Mutating a minibinder against a Knr4/Smi1-like protein

Target, a Knr4/Smi1-like domain-containing protein from Actinomycetes: MFSMLAESIENLWLEVERLSRPVASLRVPGVGAEQVENAFGAPIPSDVVEWFGWCNGVSYRPGQVQDDAALIPGYEPLSVRDAAGVKASYGDGDPVLGDRWIPLLGTGGGDFYAAVYEPSSPSSRVASVMIGGESRMAYESVEQMVNAFRNFFRTGVFFIADDGTLDADDDLWISSETGSGPEIA

Starting binder, 65 residues: MTEEEKIERMEKFKDSQAPGAKAAIKAAGYSGELAEKKNRDVDKEMARKLRVFEIYLRLKAEAAQ

The two are predicted to dock like this:
């Protein structure tokens, strides 16, 4: 079904395509709500269902590295299976995440963005989790996160480095998330 | 935990993760140019992680003033 989030994702994807990022050809088609619910337990917020309905991770080709799969610098979109694996490996007890959270993007090294939600809420907040550091609430919604990433592409906060990799002005990226997030633990 | 302790913890974490990730690349059978490319990707990710951690510490300190 068409939604504001679906439109926001399409706009972000247009930036990815404009920059000829390899991930544009690696995206695995999304899955339905049942698969998401089977992995994480119903109910699941509609924005998380929409996210995985758009993308079920990436399918690497021979010779590729994580940067090729990156949607934003360093982070690839996760399949439902890989998101479940990230959650299982991270474990419980993070006071920012609580009990109801689902990873959306990850580095492969244990860092990730996760949707964090309350029961019956139609939307999720988004936390940024960095292994070894402190988790923080980075966005008030999945849609806000997607729009921020699009804006980072449009303004050059995300850019293609001289070596062809996707890179970022980390100060501007993190400052923007810190200013838009609810609090830092 | 002091700011110095937090930075040291992140540096130790970065130093412990890169060799393990590179060992996993070798154990999966990658070699040659592809293994070198994957190793560089690991190094870039660890360098960004440290930069991001330092930025967070700076911004947290500024907000506390």
């Amino acid at each position: 079904m068409f939604s504001m989030l679906a439109e926001s994702i399409e706009n972000l994807w247009l930036e990815v395509e404009r920059l000829s990022r390899p991930v544009a050809s690696l995206r695995v088609p999304g899955v339905g709500a049942e698969q998401v619910e089977n992995a994480f337990g119903a109910p699941i917020p509609s924005d998380v269902v929409e996210w995985f309905g758009w993308c079920n991770g990436v399918s690497y080709r021979p010779g590729q590295v994580q940067d090729d799969a990156a949607l934003i610098p360093g982070y690839e979109p996760l399949s439902v299976r890989d998101a479940a694996g990230v959650k299982a490996s991270y474990g419980d007890g993070d006071p920012v995440l609580g009990d109801r959270w689902i990873p959306l993007l990850g580095t492969g090294g244990g860092d990730f963005y996760a949707a964090v939600y309350e029961p019956s809420s139609p939307s999720s907040r988004v936390a940024s989790v960095m292994i070894g550091g402190e988790s923080r609430m980075a966005y008030e919604s999945v849609e806000q996160m997607v729009n921020a990433f699009r804006n980072f592409f449009r303004t050059g906060v995300f850019f293609i480095a001289d070596d062809g990799t996707l890179d970022a002005d980390d100060d501007l990226w993190i400052s923007s998330e810190t200013g838009s997030g609810p609090e830092i633990a | 935990m002091t700011e110095e302790e937090k930075i040291e913890r992140m540096e130790k974490f970065k130093d412990s993760q890169a060799p393990g990730a590179k060992a996993a690349i070798k154990a999966a059978g990658y070699s040659g140019e592809l293994a070198e490319k994957k190793n560089r990707d690991v190094d870039k990710e660890m360098a960004r992680k440290l930069r991001v951690f330092e930025i967070y510490l700076r911004l947290k300190a500024e907000a506390a003033q």

The target's site includes an acidic patch (D163, D167, D170, D171), a helical surface around I174, and loops around Q66, D111 and M130. The binder faces it with two helices, mainly the second. All structures and outcomes here come from a prediction model, and real binding may differ. Each design mutates the running best, initially the starting binder, and is compared with it.

Q: What does R48A, in the binder's second helix, do?

A: The modelled interface deteriorates sharply. R48 forms salt bridges with target D167 and D170, which alanine cannot do. The model cannot place this binder reliably, so the structural cause is uncertain.

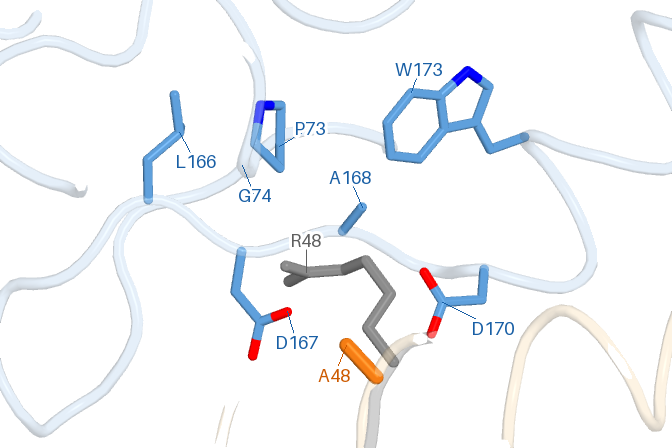
R48A near target D167 and D170, with the old side chain gray, the new one orange and target residues blue. Only one of the repeated predictions is pictured each time, with dashes for its possible hydrogen bonds; the text follows the consensus of the predictions, so the two can differ.

Q: How does F53Q, in the same helix, fare?

A: It underperforms in silico. The phenylalanine rests against target M130 and G133, while glutamine only grazes them, and the binder repositions. A polar amide probably suits this nonpolar surface less well.

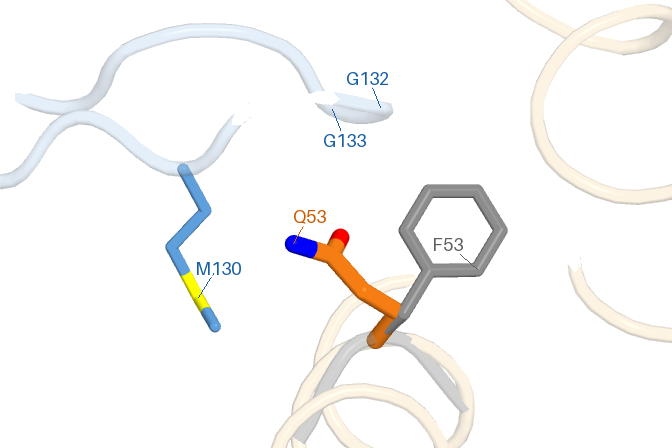
F53Q with target M130, G132 and G133.

Q: What follows from F13V in the first helix with D41Y in the second?

A: Predicted affinity rises greatly, and this design becomes the running best. Valine keeps the phenylalanine's contacts with target I131 and G132. D41 touches target V65 and hydrogen-bonds to the Q66 backbone; tyrosine instead lies against Q66 and D67 and bonds to the G74 backbone. As the binder resettles, its K38 gains contacts with target Q66, and its Q17 bonds to the target's G109 backbone. Replacing an acid near D67 with a broad ring plausibly helps, but neither mutation is tested alone.

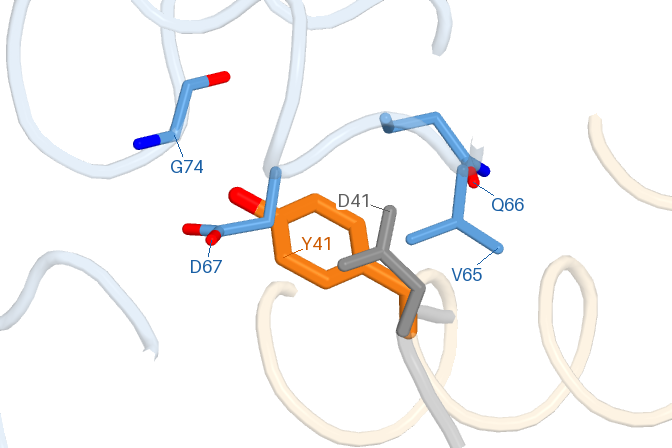
D41Y with target V65, Q66, D67 and G74.

Q: How does the charge reversal E54K, in the second helix, compare?

A: It is computed to be favorable and is carried forward. Neither side chain touches the target consistently, though binder M10 gains contact with target M130. A more positive binder may suit this acidic site, but the contacts offer no direct explanation.

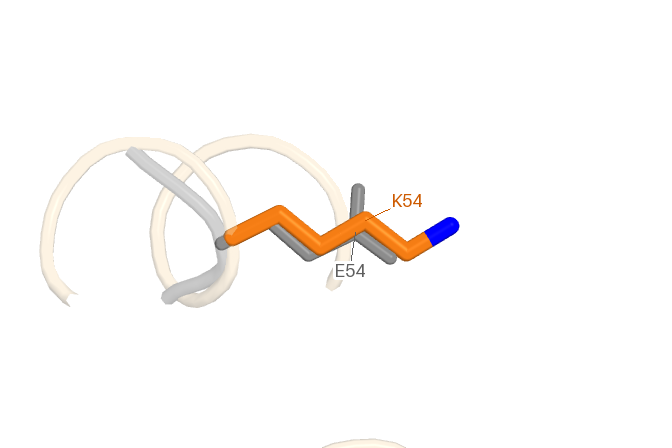
E54K, with no target residue close enough to draw.

Q: What happens with V13H and Y56H, one in each helix?

A: The pair is predicted to destabilize the complex severely. H13 keeps valine's contacts and adds a hydrogen bond to the target's I131 backbone. Y56 lies against target R136 and T178, whereas H56 bonds to R136 and touches I174. Meanwhile, binder K38 loses target Q66. New hydrogen bonds need not pay for disturbed packing, though either histidine could be responsible.

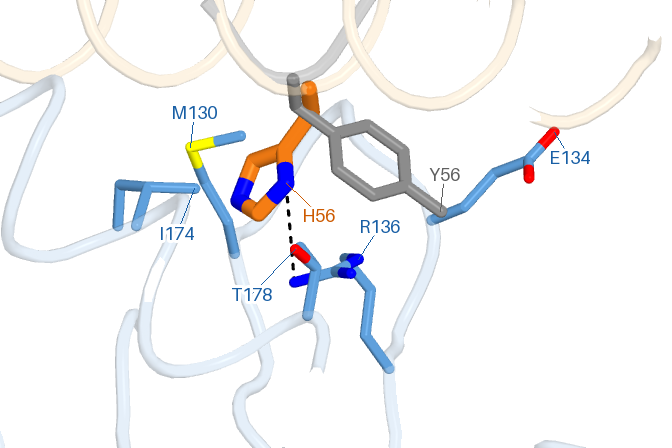
Y56H with target R136, I174 and T178.

Q: What is the effect of K38L, early in the second helix?

A: Predicted affinity falls steeply. K38 hydrogen-bonds to the target's Q64 backbone, lies along V65 and Q66, and bonds to Q66 through its own backbone. Leucine retains only V65. This loop seems to favor lysine's long reach and hydrogen-bonding tip.

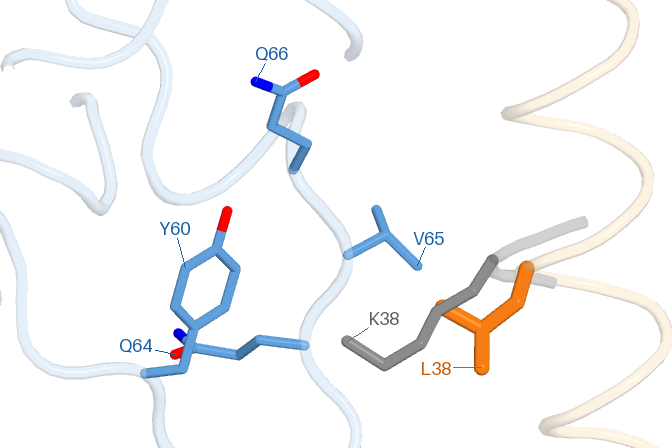
K38L with target Q64, V65 and Q66.

Q: How do Y41T and F53H fare together?

A: The modelled interface deteriorates. Threonine only brushes target Q66 and D67, where tyrosine sits snugly, and histidine makes scant contact with target M130, where phenylalanine rests. Binder K38 also loses target Q66. Both replacements offer less nonpolar surface, but their effects cannot be separated.

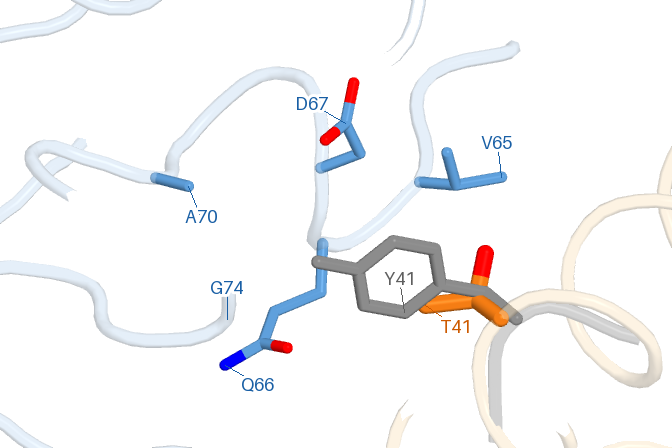
Y41T with target V65, Q66 and D67.

Q: What about L59E, late in the second helix?

A: The design performs about the same in silico and is not kept. Leucine contacts target I174 and S175; glutamate keeps S175 and hydrogen-bonds to T178 and S180. At this edge, polar bonds apparently make up for lost hydrophobic contact.

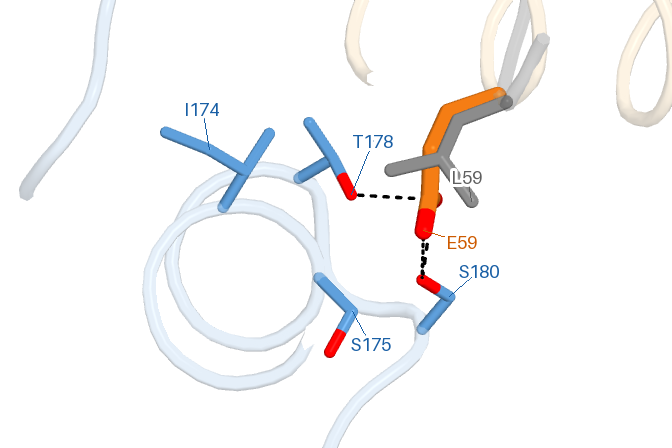
L59E with target I174, S175, T178 and S180.

Q: What does I55Y, a helical turn earlier, do?

A: It is computed to be highly unfavorable. Isoleucine fits against target D170, D171 and I174, while tyrosine trades D170 for S175. Binder R48 loses its salt bridge to target D167, and binder K38 its bond to Q66. The ring may be too bulky, unsettling distant contacts.

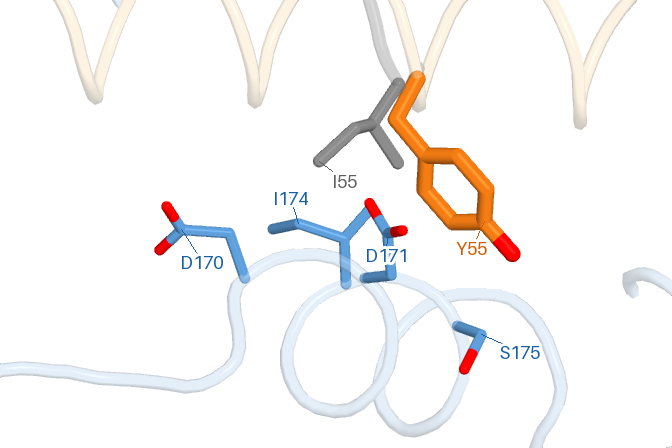
I55Y with target D170, D171, I174 and S175.

Q: How does P19A, in the first helix, compare?

A: It outperforms the running best in silico and takes its place. Neither residue makes lasting contact with the target, and binder L59 merely exchanges target S175 for T178. The contacts leave the gain unexplained, though alanine generally suits a helix better than proline.

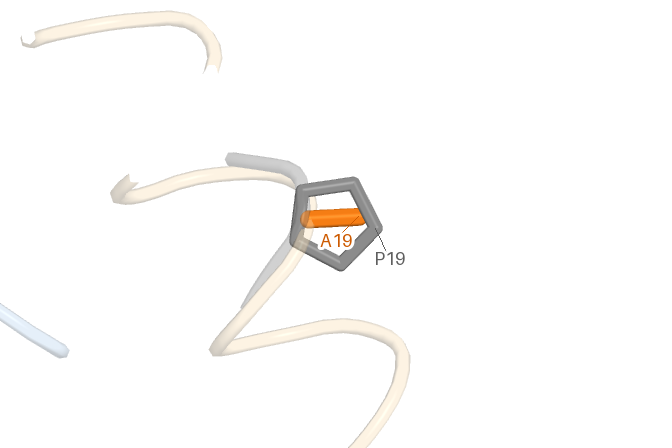
P19A, with no target residue close enough to draw.

Q: What comes of K38A with V42F, both in the second helix?

A: Predicted affinity falls. Alanine keeps target V65 but gives up lysine's links to Q64 and Q66. Phenylalanine reaches target G108 and G109, whereas valine only skims Q66. Losing lysine is the likelier cause, given K38L, but V42F is not tested alone.

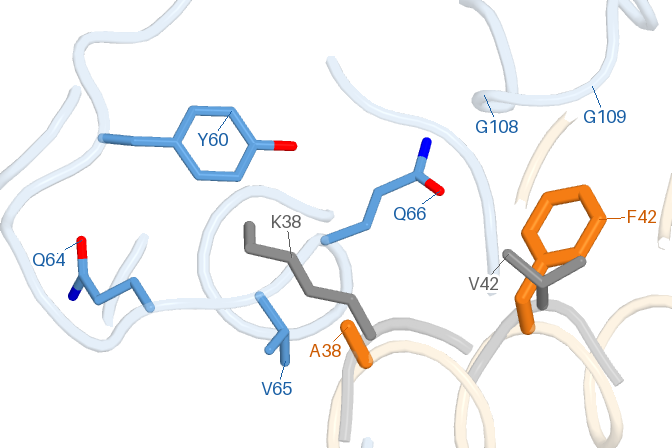
K38A and V42F with target Q64, V65, Q66, G108 and G109.

Q: What is the effect of K49L, midway along the second helix?

A: Predicted affinity is essentially unchanged, and the running best stands. K49 forms a salt bridge with target D111, bonds to the I131 backbone and touches M130. Leucine retains only M130, but binder K14 takes up both polar interactions, probably compensating.

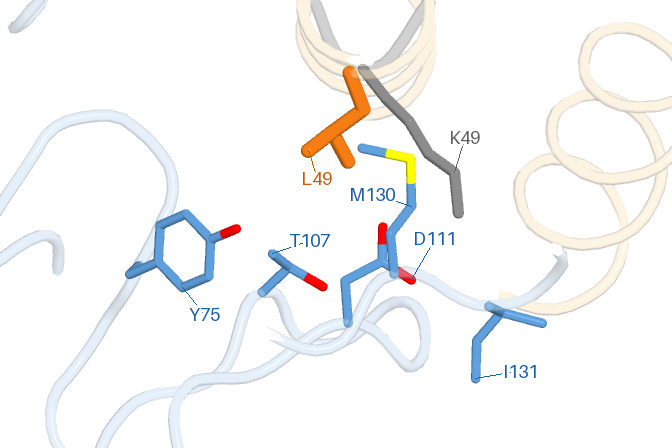
K49L with target D111, M130 and I131.

Q: How does the neighboring R48N fare?

A: It is computed to be roughly neutral and is not kept. Asparagine loses arginine's salt bridges to target D167 and D170 and hardly reaches D170. Binder K14 again replaces K49 at target D111 and I131. These bridges are therefore dispensable here, despite the R48A result. Asparagine's polarity or the mutations adopted since may account for the difference.

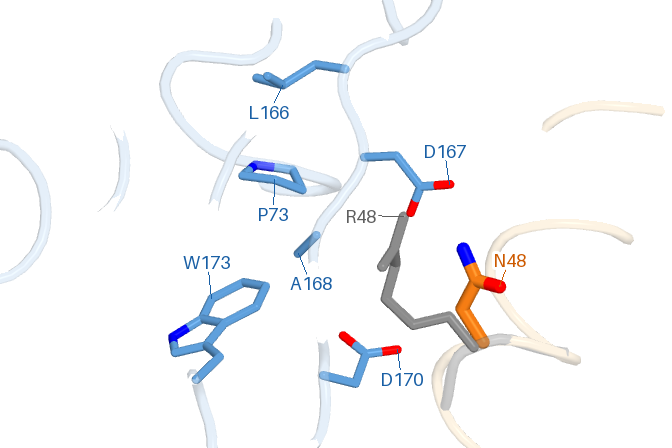
R48N with target D167 and D170.

Q: What does M10R, in the first helix, do?

A: The modelled interface deteriorates markedly. Methionine lies against target M130 and G132. Arginine keeps M130, loses G132 and bonds to the I131 backbone, while binder K49 loses its own bond to I131 and binder F53 leaves M130. A large charged group probably disrupts this hydrophobic cluster.

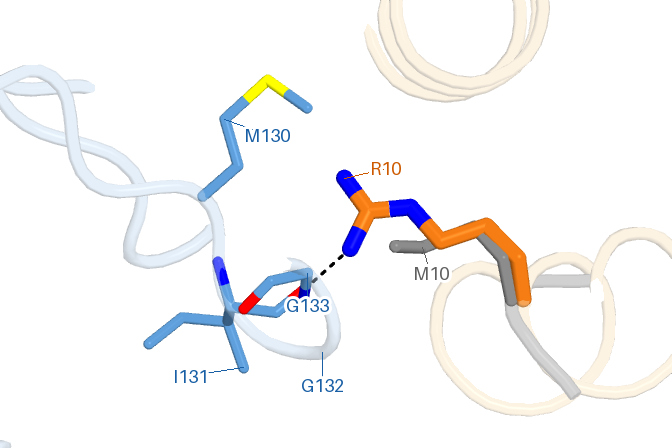
M10R with target M130, I131 and G132.

Q: What about K37M, early in the second helix?

A: Predicted affinity holds level, so K37 stays. Methionine settles against target V65, which lysine only brushes. The added contact seems too peripheral to matter.

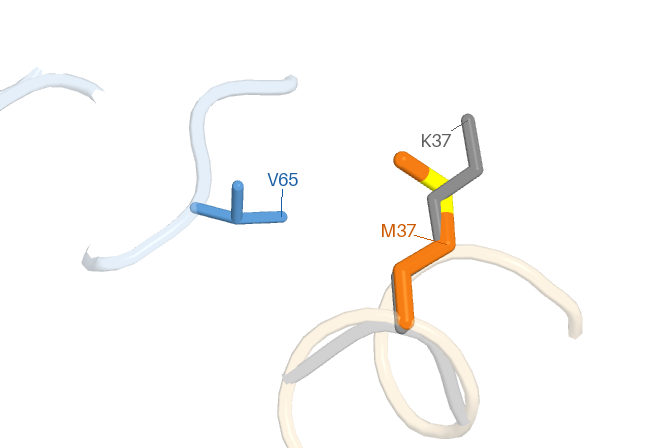
K37M with target V65.

Q: How does Y41K, further along that helix, compare?

A: It is predicted to destabilize the complex. Lysine still touches target Q66 and D67 and adds a hydrogen bond to Q66, but binder K38 loses Q66 and binder E45 loses target G74. Tyrosine's ring may support these neighboring contacts better than a flexible chain.

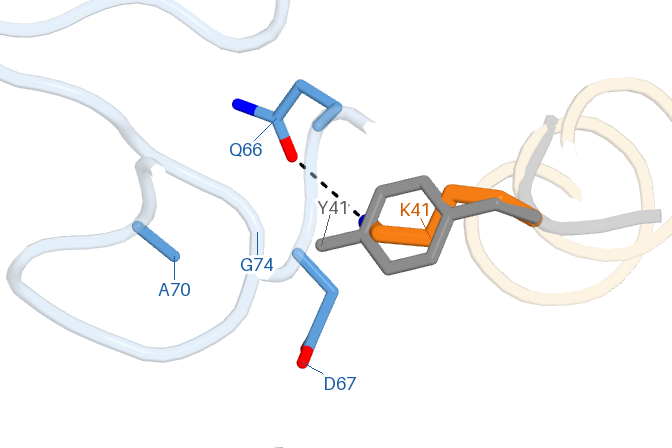
Y41K with target Q66, D67 and G74.

Q: What does A63S, near the binder's C-terminus, do?

A: The modelled interface is about as good as before, and A63 stays. Neither residue engages the target steadily, so the added hydroxyl probably has little to act on.

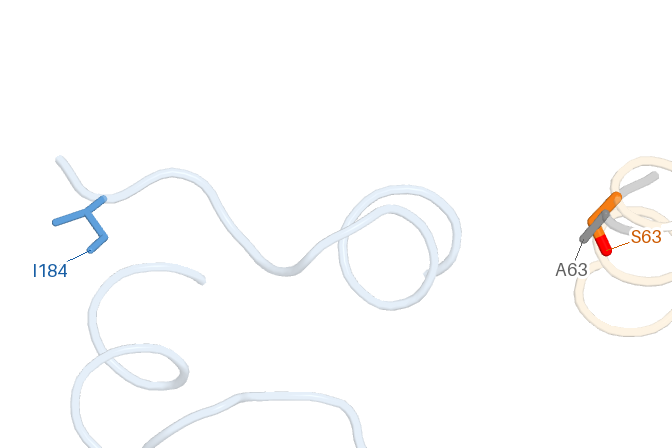
A63S with target I184.

Q: What follows from V13Y in the first helix with R51N in the second?

A: The design ties with the running best in silico and is not kept. Tyrosine, like valine, contacts target I131 and G132. Asparagine gives up arginine's salt bridge to target D170, while binder K14 gains one to D111. Both mutations may be tolerated, or their effects may cancel.

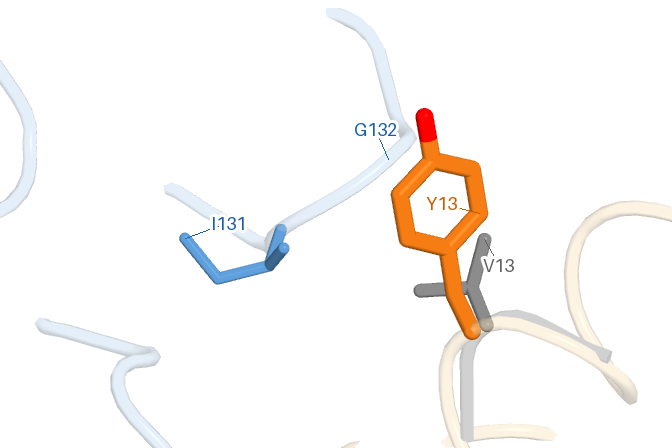
V13Y with target I131 and G132.

The best design overall carries F13V, P19A, D41Y and E54K. It far outperforms the starting binder in silico, and its interface is predicted with confidence.

Final binder: MTEEEKIERMEKVKDSQAAGAKAAIKAAGYSGELAEKKNRYVDKEMARKLRVFKIYLRLKAEAAQ

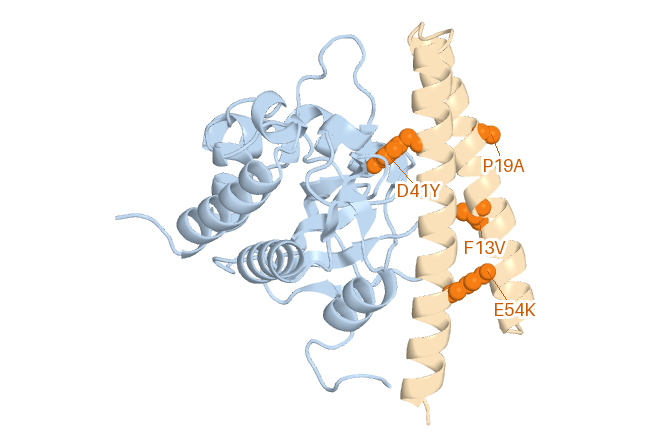
The final complex, with the target pale blue, the binder pale orange and side chains that differ from the start as orange spheres.

The predictions favor a binder that holds the target's Q64 to D67 loop with lysine at position 38 and tyrosine at 41. Every design that loses the hydrogen bond between binder position 38 and target Q66 underperforms. Against target M130 and its neighboring glycines, they favor nonpolar side chains, methionine at 10 and phenylalanine at 53. Beside target I174, the compact isoleucine at 55 is preferred, with binder V52 and Y56 completing the modelled patch.

Basic binder residues at 44, 48, 49, 51, 58 and 60 meet the target's acids, although some of these salt bridges appear replaceable. Binder positions 37, 59 and 63 tolerate the changes tried, while alanine at 19 and lysine at 54 help without steady contact. The predictions argue against shortening K38, replacing Y41 with lysine, putting arginine at 10, a polar residue at 53 or a bulky ring at 55, and introducing histidines at 13 and 56 together. Alanine at 48 also remains a risk. An added hydrogen bond is not expected to help when it costs the surrounding fit.